A binder for this site had to cover exposed hydrophobic side chains while also satisfying the carboxylates and open backbone groups around them. The site belongs to a ribosomal protein eL8/eL30/eS12/Gadd45 domain-containing protein from Facklamia, and the binder was a 117-residue nanobody. Every structure and binding outcome here was computed rather than measured.

Target: MITKQKALNMLGLAQRASFLVSGDEQVEKSIKAGKVQLIVLAHDLSQNTQDRYERFAKQHHIELDQSFSREEISQALGKSRAICGLLNQGMAEKFLSYTIGEDDQMK

Starting nanobody: QVQLQESGGGLVQPGGSLRLSCAASGSLSDYFAVGWYRQAPGKQRELVAAISGFGVTKYADSVKGRFTISRDNAKNTVYLQMNSLKPEDTAVYYCTAETRTRIDRYWGQGTQVTVSS

Numbering is sequential along each chain, with no antibody scheme. At the start, binder F32, A33, A50 and K58 surrounded target I100. Binder S52, G53 and F54 met the target strand around E63, while CDR3 reached target Q66, S67 and the backbone from T99 to E102.

The first design combined F32Y in CDR1 with I51E in CDR2, which in the model appeared to leave the nanobody far worse at binding. F32 had rested against target D65, L96, T99 and I100, while I51 only grazed target I100. The variant had no reliable placement. Burying a hydroxyl or a charge could have been costly, but the two effects were not separated.

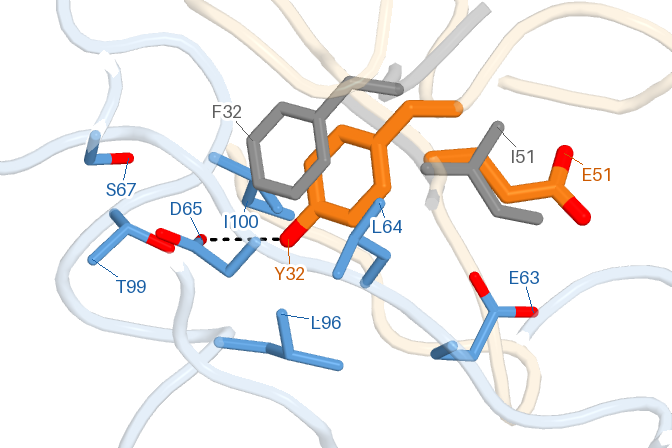
F32Y and I51E near target D65, L96, T99 and I100, with old side chains gray, new ones orange and target residues blue. Here and below, any dashes link polar atoms that lie close in one sampled model; only those that persist from model to model count as bonds in the text.

Judged against the working design, still the starting sequence, the CDR2 pair F54D and K58R gave a far looser predicted hold. F54 had covered target H61, I62 and E63, and binder K58 had hydrogen-bonded to the backbone of target I100. No trustworthy complex emerged. An aspartate beside target E63 plausibly brought repulsion, though the arginine may also have contributed.

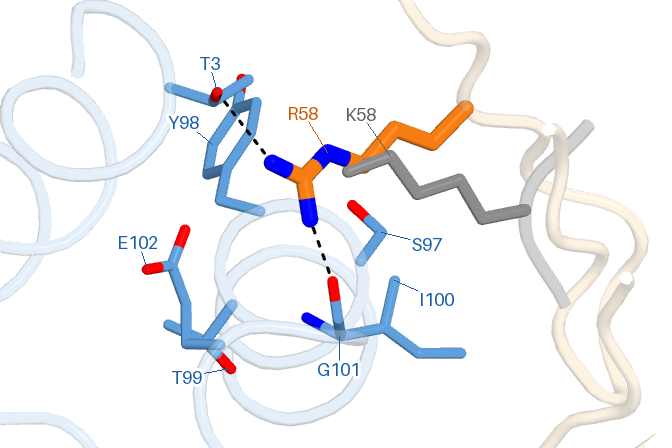
K58R beside target S97, I100, G101 and E102.

A50W, S52K and T57S in CDR2, together with T101H in CDR3, shifted predicted binding sharply for the worse. A50 had touched target I100, S52 had hydrogen-bonded to target E63, T57 was peripheral, and T101 had leaned on target H43 and Q66. The variant could not be docked with confidence, so crowding by tryptophan was only one possible cause.

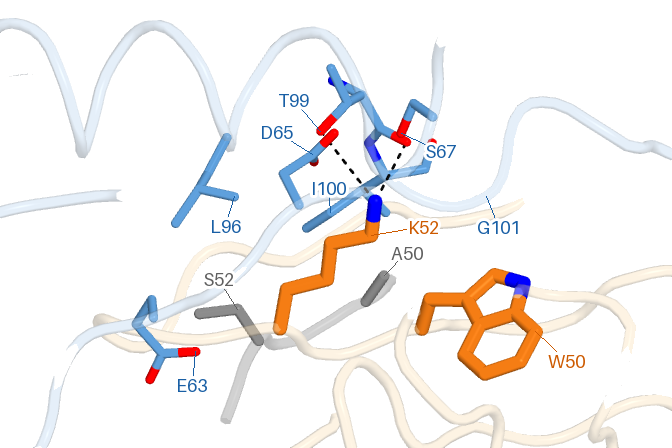
S52K and A50W near target E63, L96 and I100.

In the model, R102G in CDR3 appeared to make the nanobody better at binding. The arginine had contacted target S67 and E102 and hydrogen-bonded to the backbone of target T99, whereas glycine made no lasting contact. The contacts therefore did not explain the gain, though glycine may have let the loop adopt an easier conformation. R102G was carried forward.

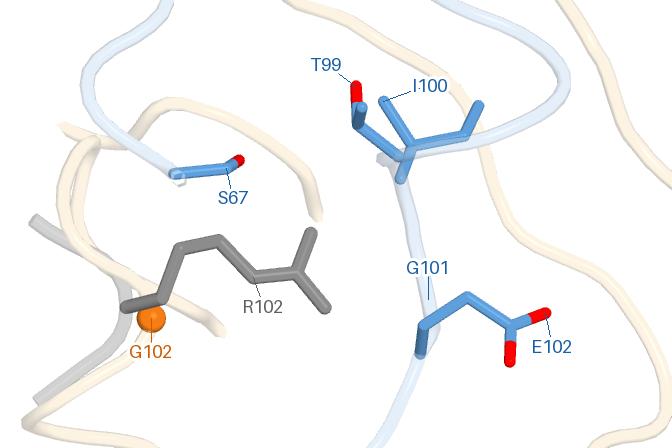
R102G near target S67, T99 and E102.

Against that new working design, the variant with F32R in CDR1 and R100Y in CDR3 had a firmer predicted hold. R32 kept the packing against target D65, T99 and I100 and added a salt bridge to D65, plus hydrogen bonds to target S67 and the T99 backbone. Arginine suits such a mixed patch because it has a hydrocarbon stem and a charged, hydrogen-donating tip.

Y100 still lay against target E54, L64 and Q66 and paired with the Q66 backbone, but gave up the E54 salt bridge and the S67 backbone bond. Elsewhere, binder E98 gained contact with target I100, and binder G53 lost its bond to target E63. Both edits were kept, with their separate shares unresolved.

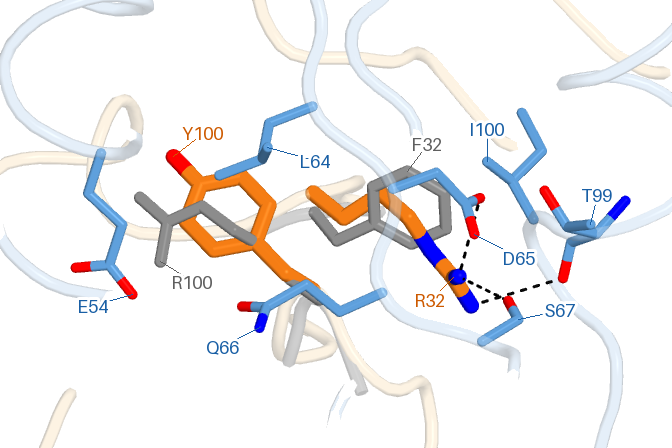
F32R and R100Y among target E54, D65, Q66, S67 and T99.

R32T, placed in the working design, shifted predicted binding very unfavorably. No dependable complex remained. Threonine is short and neutral, so it probably could not span target D65, S67 and T99 as arginine had.

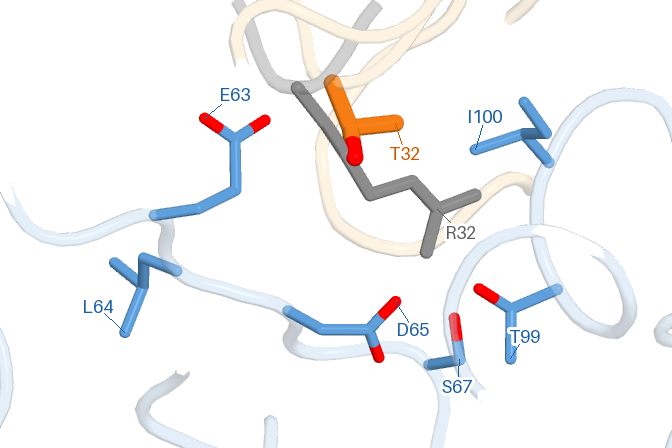
R32T near target D65, S67, T99 and I100.

In the model, S29D in CDR1 left binding about the same. Both side chains merely brushed target K58, and the new carboxylate formed no salt bridge with it. The edit was not kept.

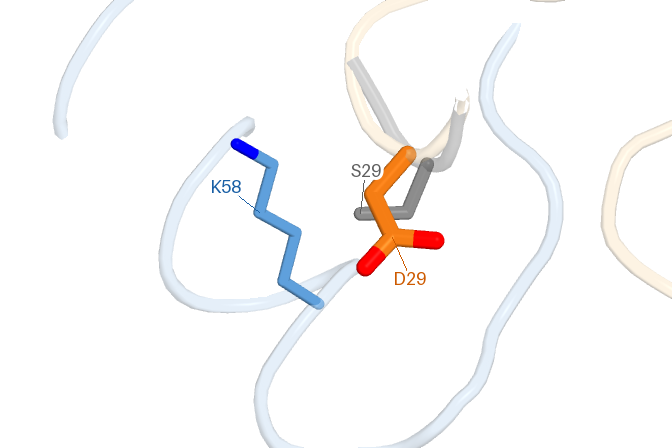
S29D beside target K58.

Compared with the working design, the CDR3 pair E98T and I103Y gave a much looser predicted hold. E98 had touched target I100 and hydrogen-bonded to the backbone of target G101, while I103 had no stable partner. Threonine may have been too short to keep that bond, but with two edits and no reliable placement, this stayed a guess.

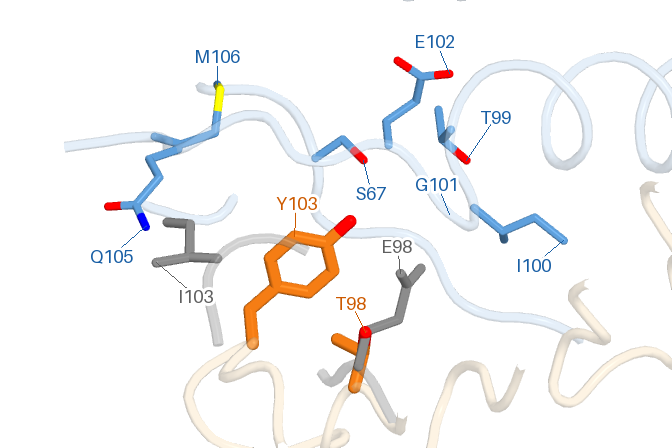
I103Y and E98T, laid onto the earlier design's pose, near target I100, G101, Q105 and M106.

T101L alone moved predicted binding strongly downward. Threonine had only skimmed target H43, Q66 and S67, and leucine made fuller contact with H43 and Q66. However, binder L47, A50 and Y100 lost their packing against target G101, I100 and E54, respectively. The local gain apparently came at the expense of the wider fit.

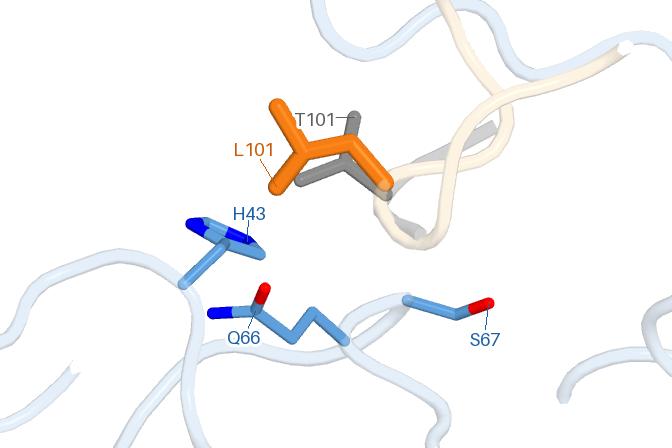
T101L beside target H43, Q66 and S67.

I103R appeared to leave the modelled nanobody no better or worse at binding. Where isoleucine had made no lasting contact, arginine lay against target H43 and hydrogen-bonded to it. The cost of ordering a flexible side chain may have offset that bond. The working design kept isoleucine.

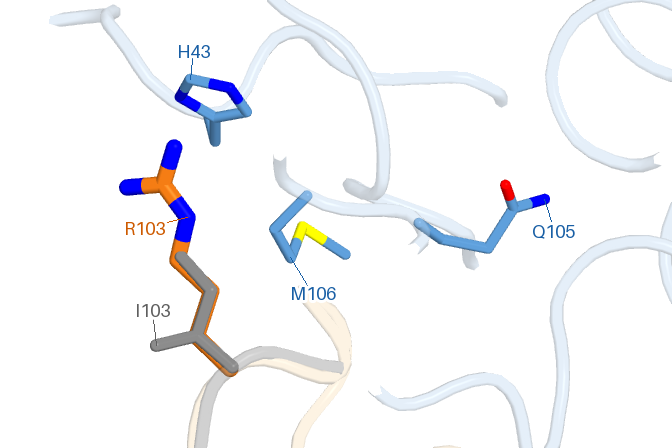
I103R near target H43, Q105 and M106.

Judged against the working design, the T101V variant's predicted hold was far looser. Valine only grazed target Q50 and Q66. Binder R32 lost its packing against target D65, and binder Y100 against target E54 and Q66, despite new contacts from binder Y37 and G53. Valine is nearly threonine's size, so bulk alone was a poor explanation. Threonine's shape and hydroxyl together may have helped position the loop.

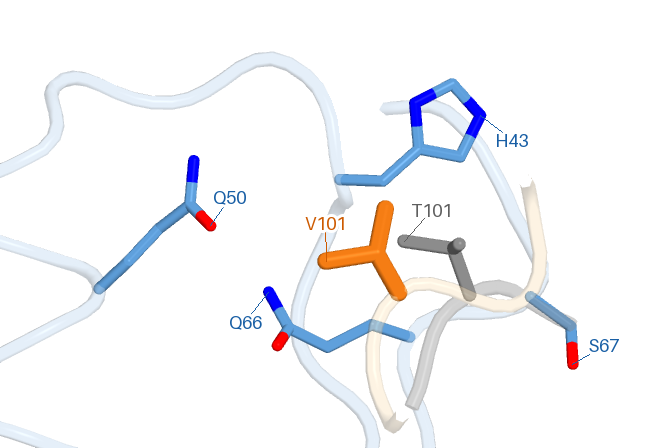
T101V near target H43, Q50, Q66 and S67.

R32L with E98R shifted computed binding heavily for the worse. Leucine retained only the packing against target D65. R98 took over the hydrogen bonds to target S67 and T99 and reached the E102 backbone, but the nanobody moved, and binder Y37 and K58 lost their bonds to target G101 and S97. Supplying arginine from another loop did not seem to reproduce the earlier arrangement.

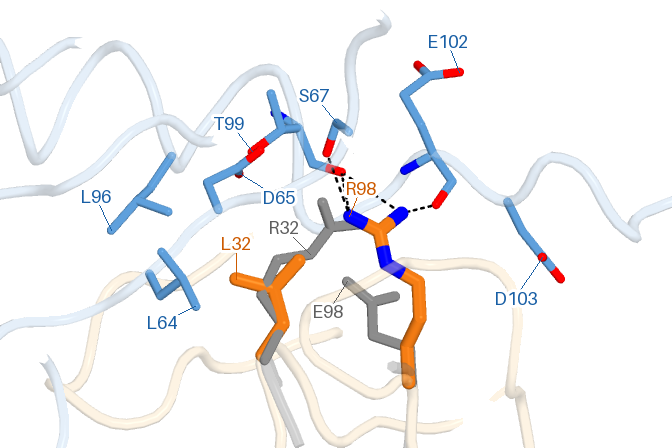
R32L and E98R near target D65, S67, T99 and E102.

In the model, A33S and V34A in CDR1, G53K in CDR2 and I103R in CDR3 together improved binding. S33 touched target I100 as alanine had, position 34 still had no stable target contact, and K53, like glycine, only brushed target E63. R103 engaged target H43 again, now adding a hydrogen bond from its own backbone to target D103. Binder K58 and E98 lost some packing.

Although the new contacts came from R103, that edit had been neutral alone, so the gain probably involved its companions, perhaps through loop positioning or added positive charge near an acidic surface. All four entered the working design.

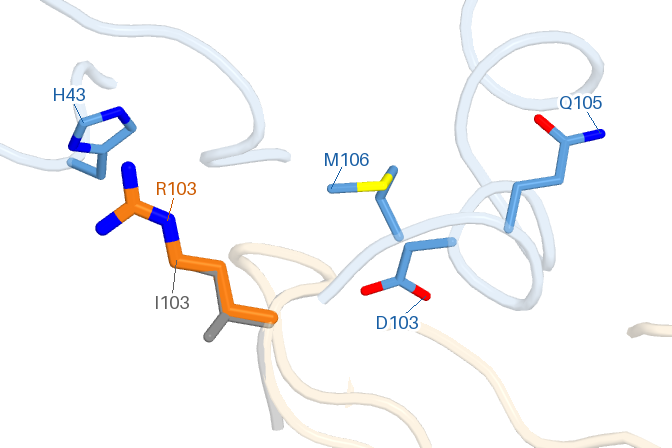
I103R near target H43, D103, Q105 and M106.

Against this working design, the F54L variant's predicted hold was neither firmer nor looser. Leucine lost target H61 but kept the packing against target I62 and E63 and the backbone-mediated bond to E63, while binder K53 gained a bond to the backbone of target I62. An aromatic ring seemed dispensable here, though F54 stayed.

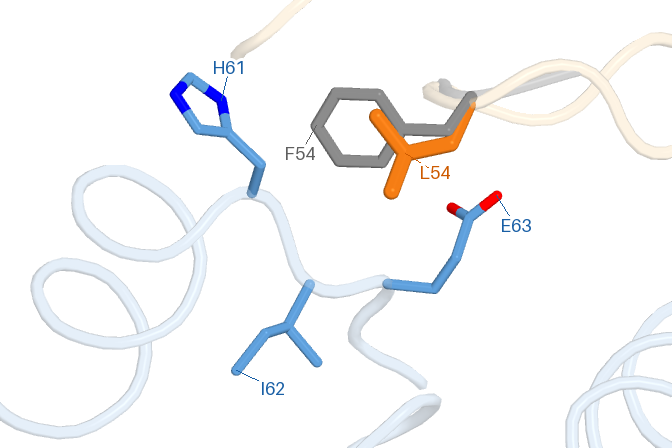
F54L against target H61, I62 and E63.

R32Q with Y100W produced a large unfavorable shift in predicted binding. Tryptophan reproduced tyrosine's contacts with target E54, L64 and Q66, whereas glutamine reduced arginine's network to a hydrogen bond with target D65. That pointed toward position 32, without clearing the tryptophan.

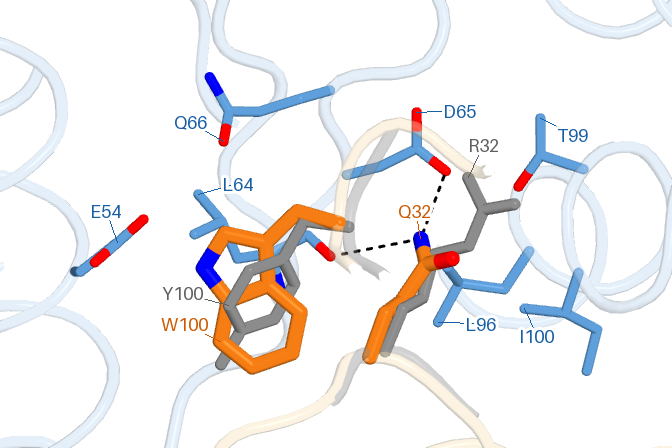
R32Q and Y100W near target E54, L64, D65 and Q66.

In the model, the reversion R32F left the nanobody far worse at binding. Phenylalanine found no stable contact, the nanobody shifted, and binder S33, E98 and Y100 lost contacts with target I100, G101 and Q66, respectively. The ring had fitted in the starting design, but this version of the interface apparently depended on arginine.

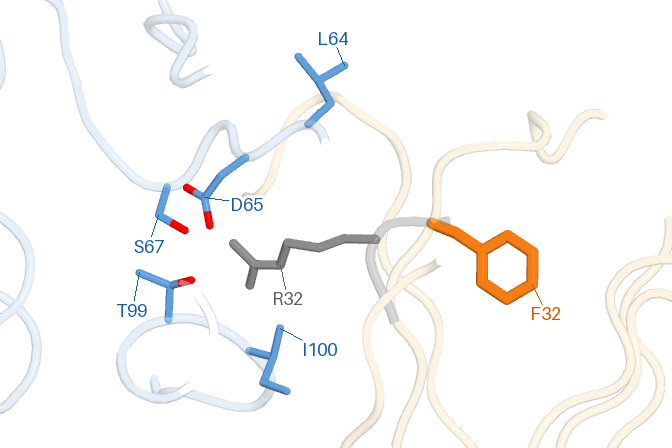
R32F near target D65, S67, T99 and I100.

Relative to the working design, a variant with D30E, F54V, E98V and T101N had a far looser computed hold. E30 preserved a salt bridge to target K58, and N101 gained a hydrogen bond to target E54. However, V54 no longer reached target H61 or I62, and V98 lost the bond to target G101. Binder R32 also left target T99 and I100 and paired with target D103. No single edit could be blamed.

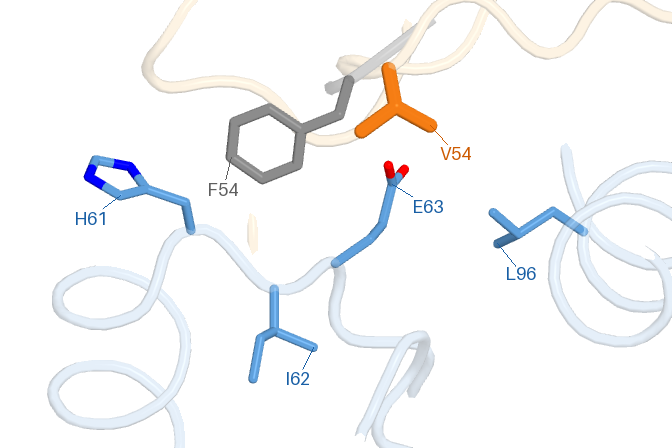
F54V near target H61, I62, E63 and L96.

R32H with R103Y shifted predicted binding steeply downward. Histidine hydrogen-bonded to target D65 and the L64 backbone and still touched target I100, but lacked the salt bridge and the bonds to target S67 and T99. Y103 kept target H43 and reached target K107 while losing the bond to target D103, and binder Y100 came away from target E54. The shorter, mostly neutral histidine was a plausible cause, though not an isolated one.

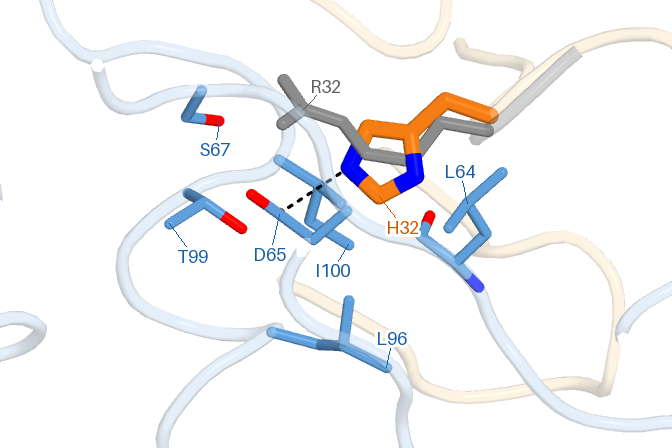
R32H near target L64, D65, S67 and I100.

The best design overall carried F32R, A33S, V34A, G53K, R100Y, R102G and I103R. It was predicted to bind far better than the start, with a confidently modelled interface.

Final nanobody: QVQLQESGGGLVQPGGSLRLSCAASGSLSDYRSAGWYRQAPGKQRELVAAISKFGVTKYADSVKGRFTISRDNAKNTVYLQMNSLKPEDTAVYYCTAETYTGRDRYWGQGTQVTVSS

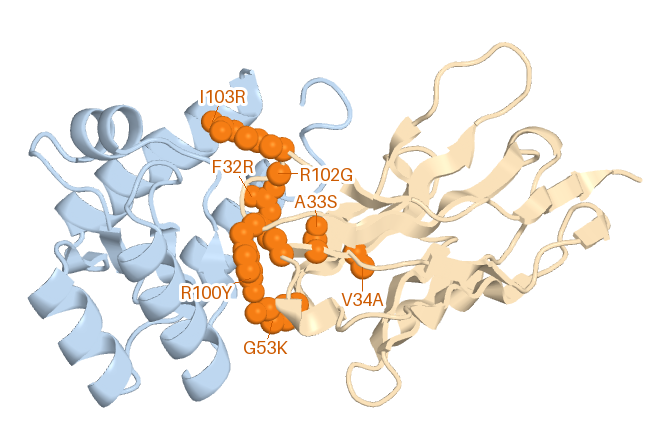
The final complex, with the target pale blue, the binder pale orange and side chains that differ from the start as orange spheres.

The predictions most clearly favored arginine at binder position 32, where it could pair with target D65, bond to target S67 and T99, and help cover target I100. Around it, the favored design had small residues at 33 and 50 and lysine at 58 against target I100, serine at 52 for target E63, and glutamate at 98 for the backbone of target G101. Those preferences were less certain, because the positions changed only alongside others.

Along the target strand, phenylalanine or leucine served at binder position 54, and tyrosine at 100 combined packing with backbone pairing. Further along CDR3, the predictions favored threonine at 101 and glycine at 102, while arginine at 103 was part of a gain only in combination. They argued against replacing R32, against leucine or valine at 101, and more tentatively against bulk at 50 or an acid at 54. An extra local contact was not worth pursuing when it disturbed the packing around target D65 and I100.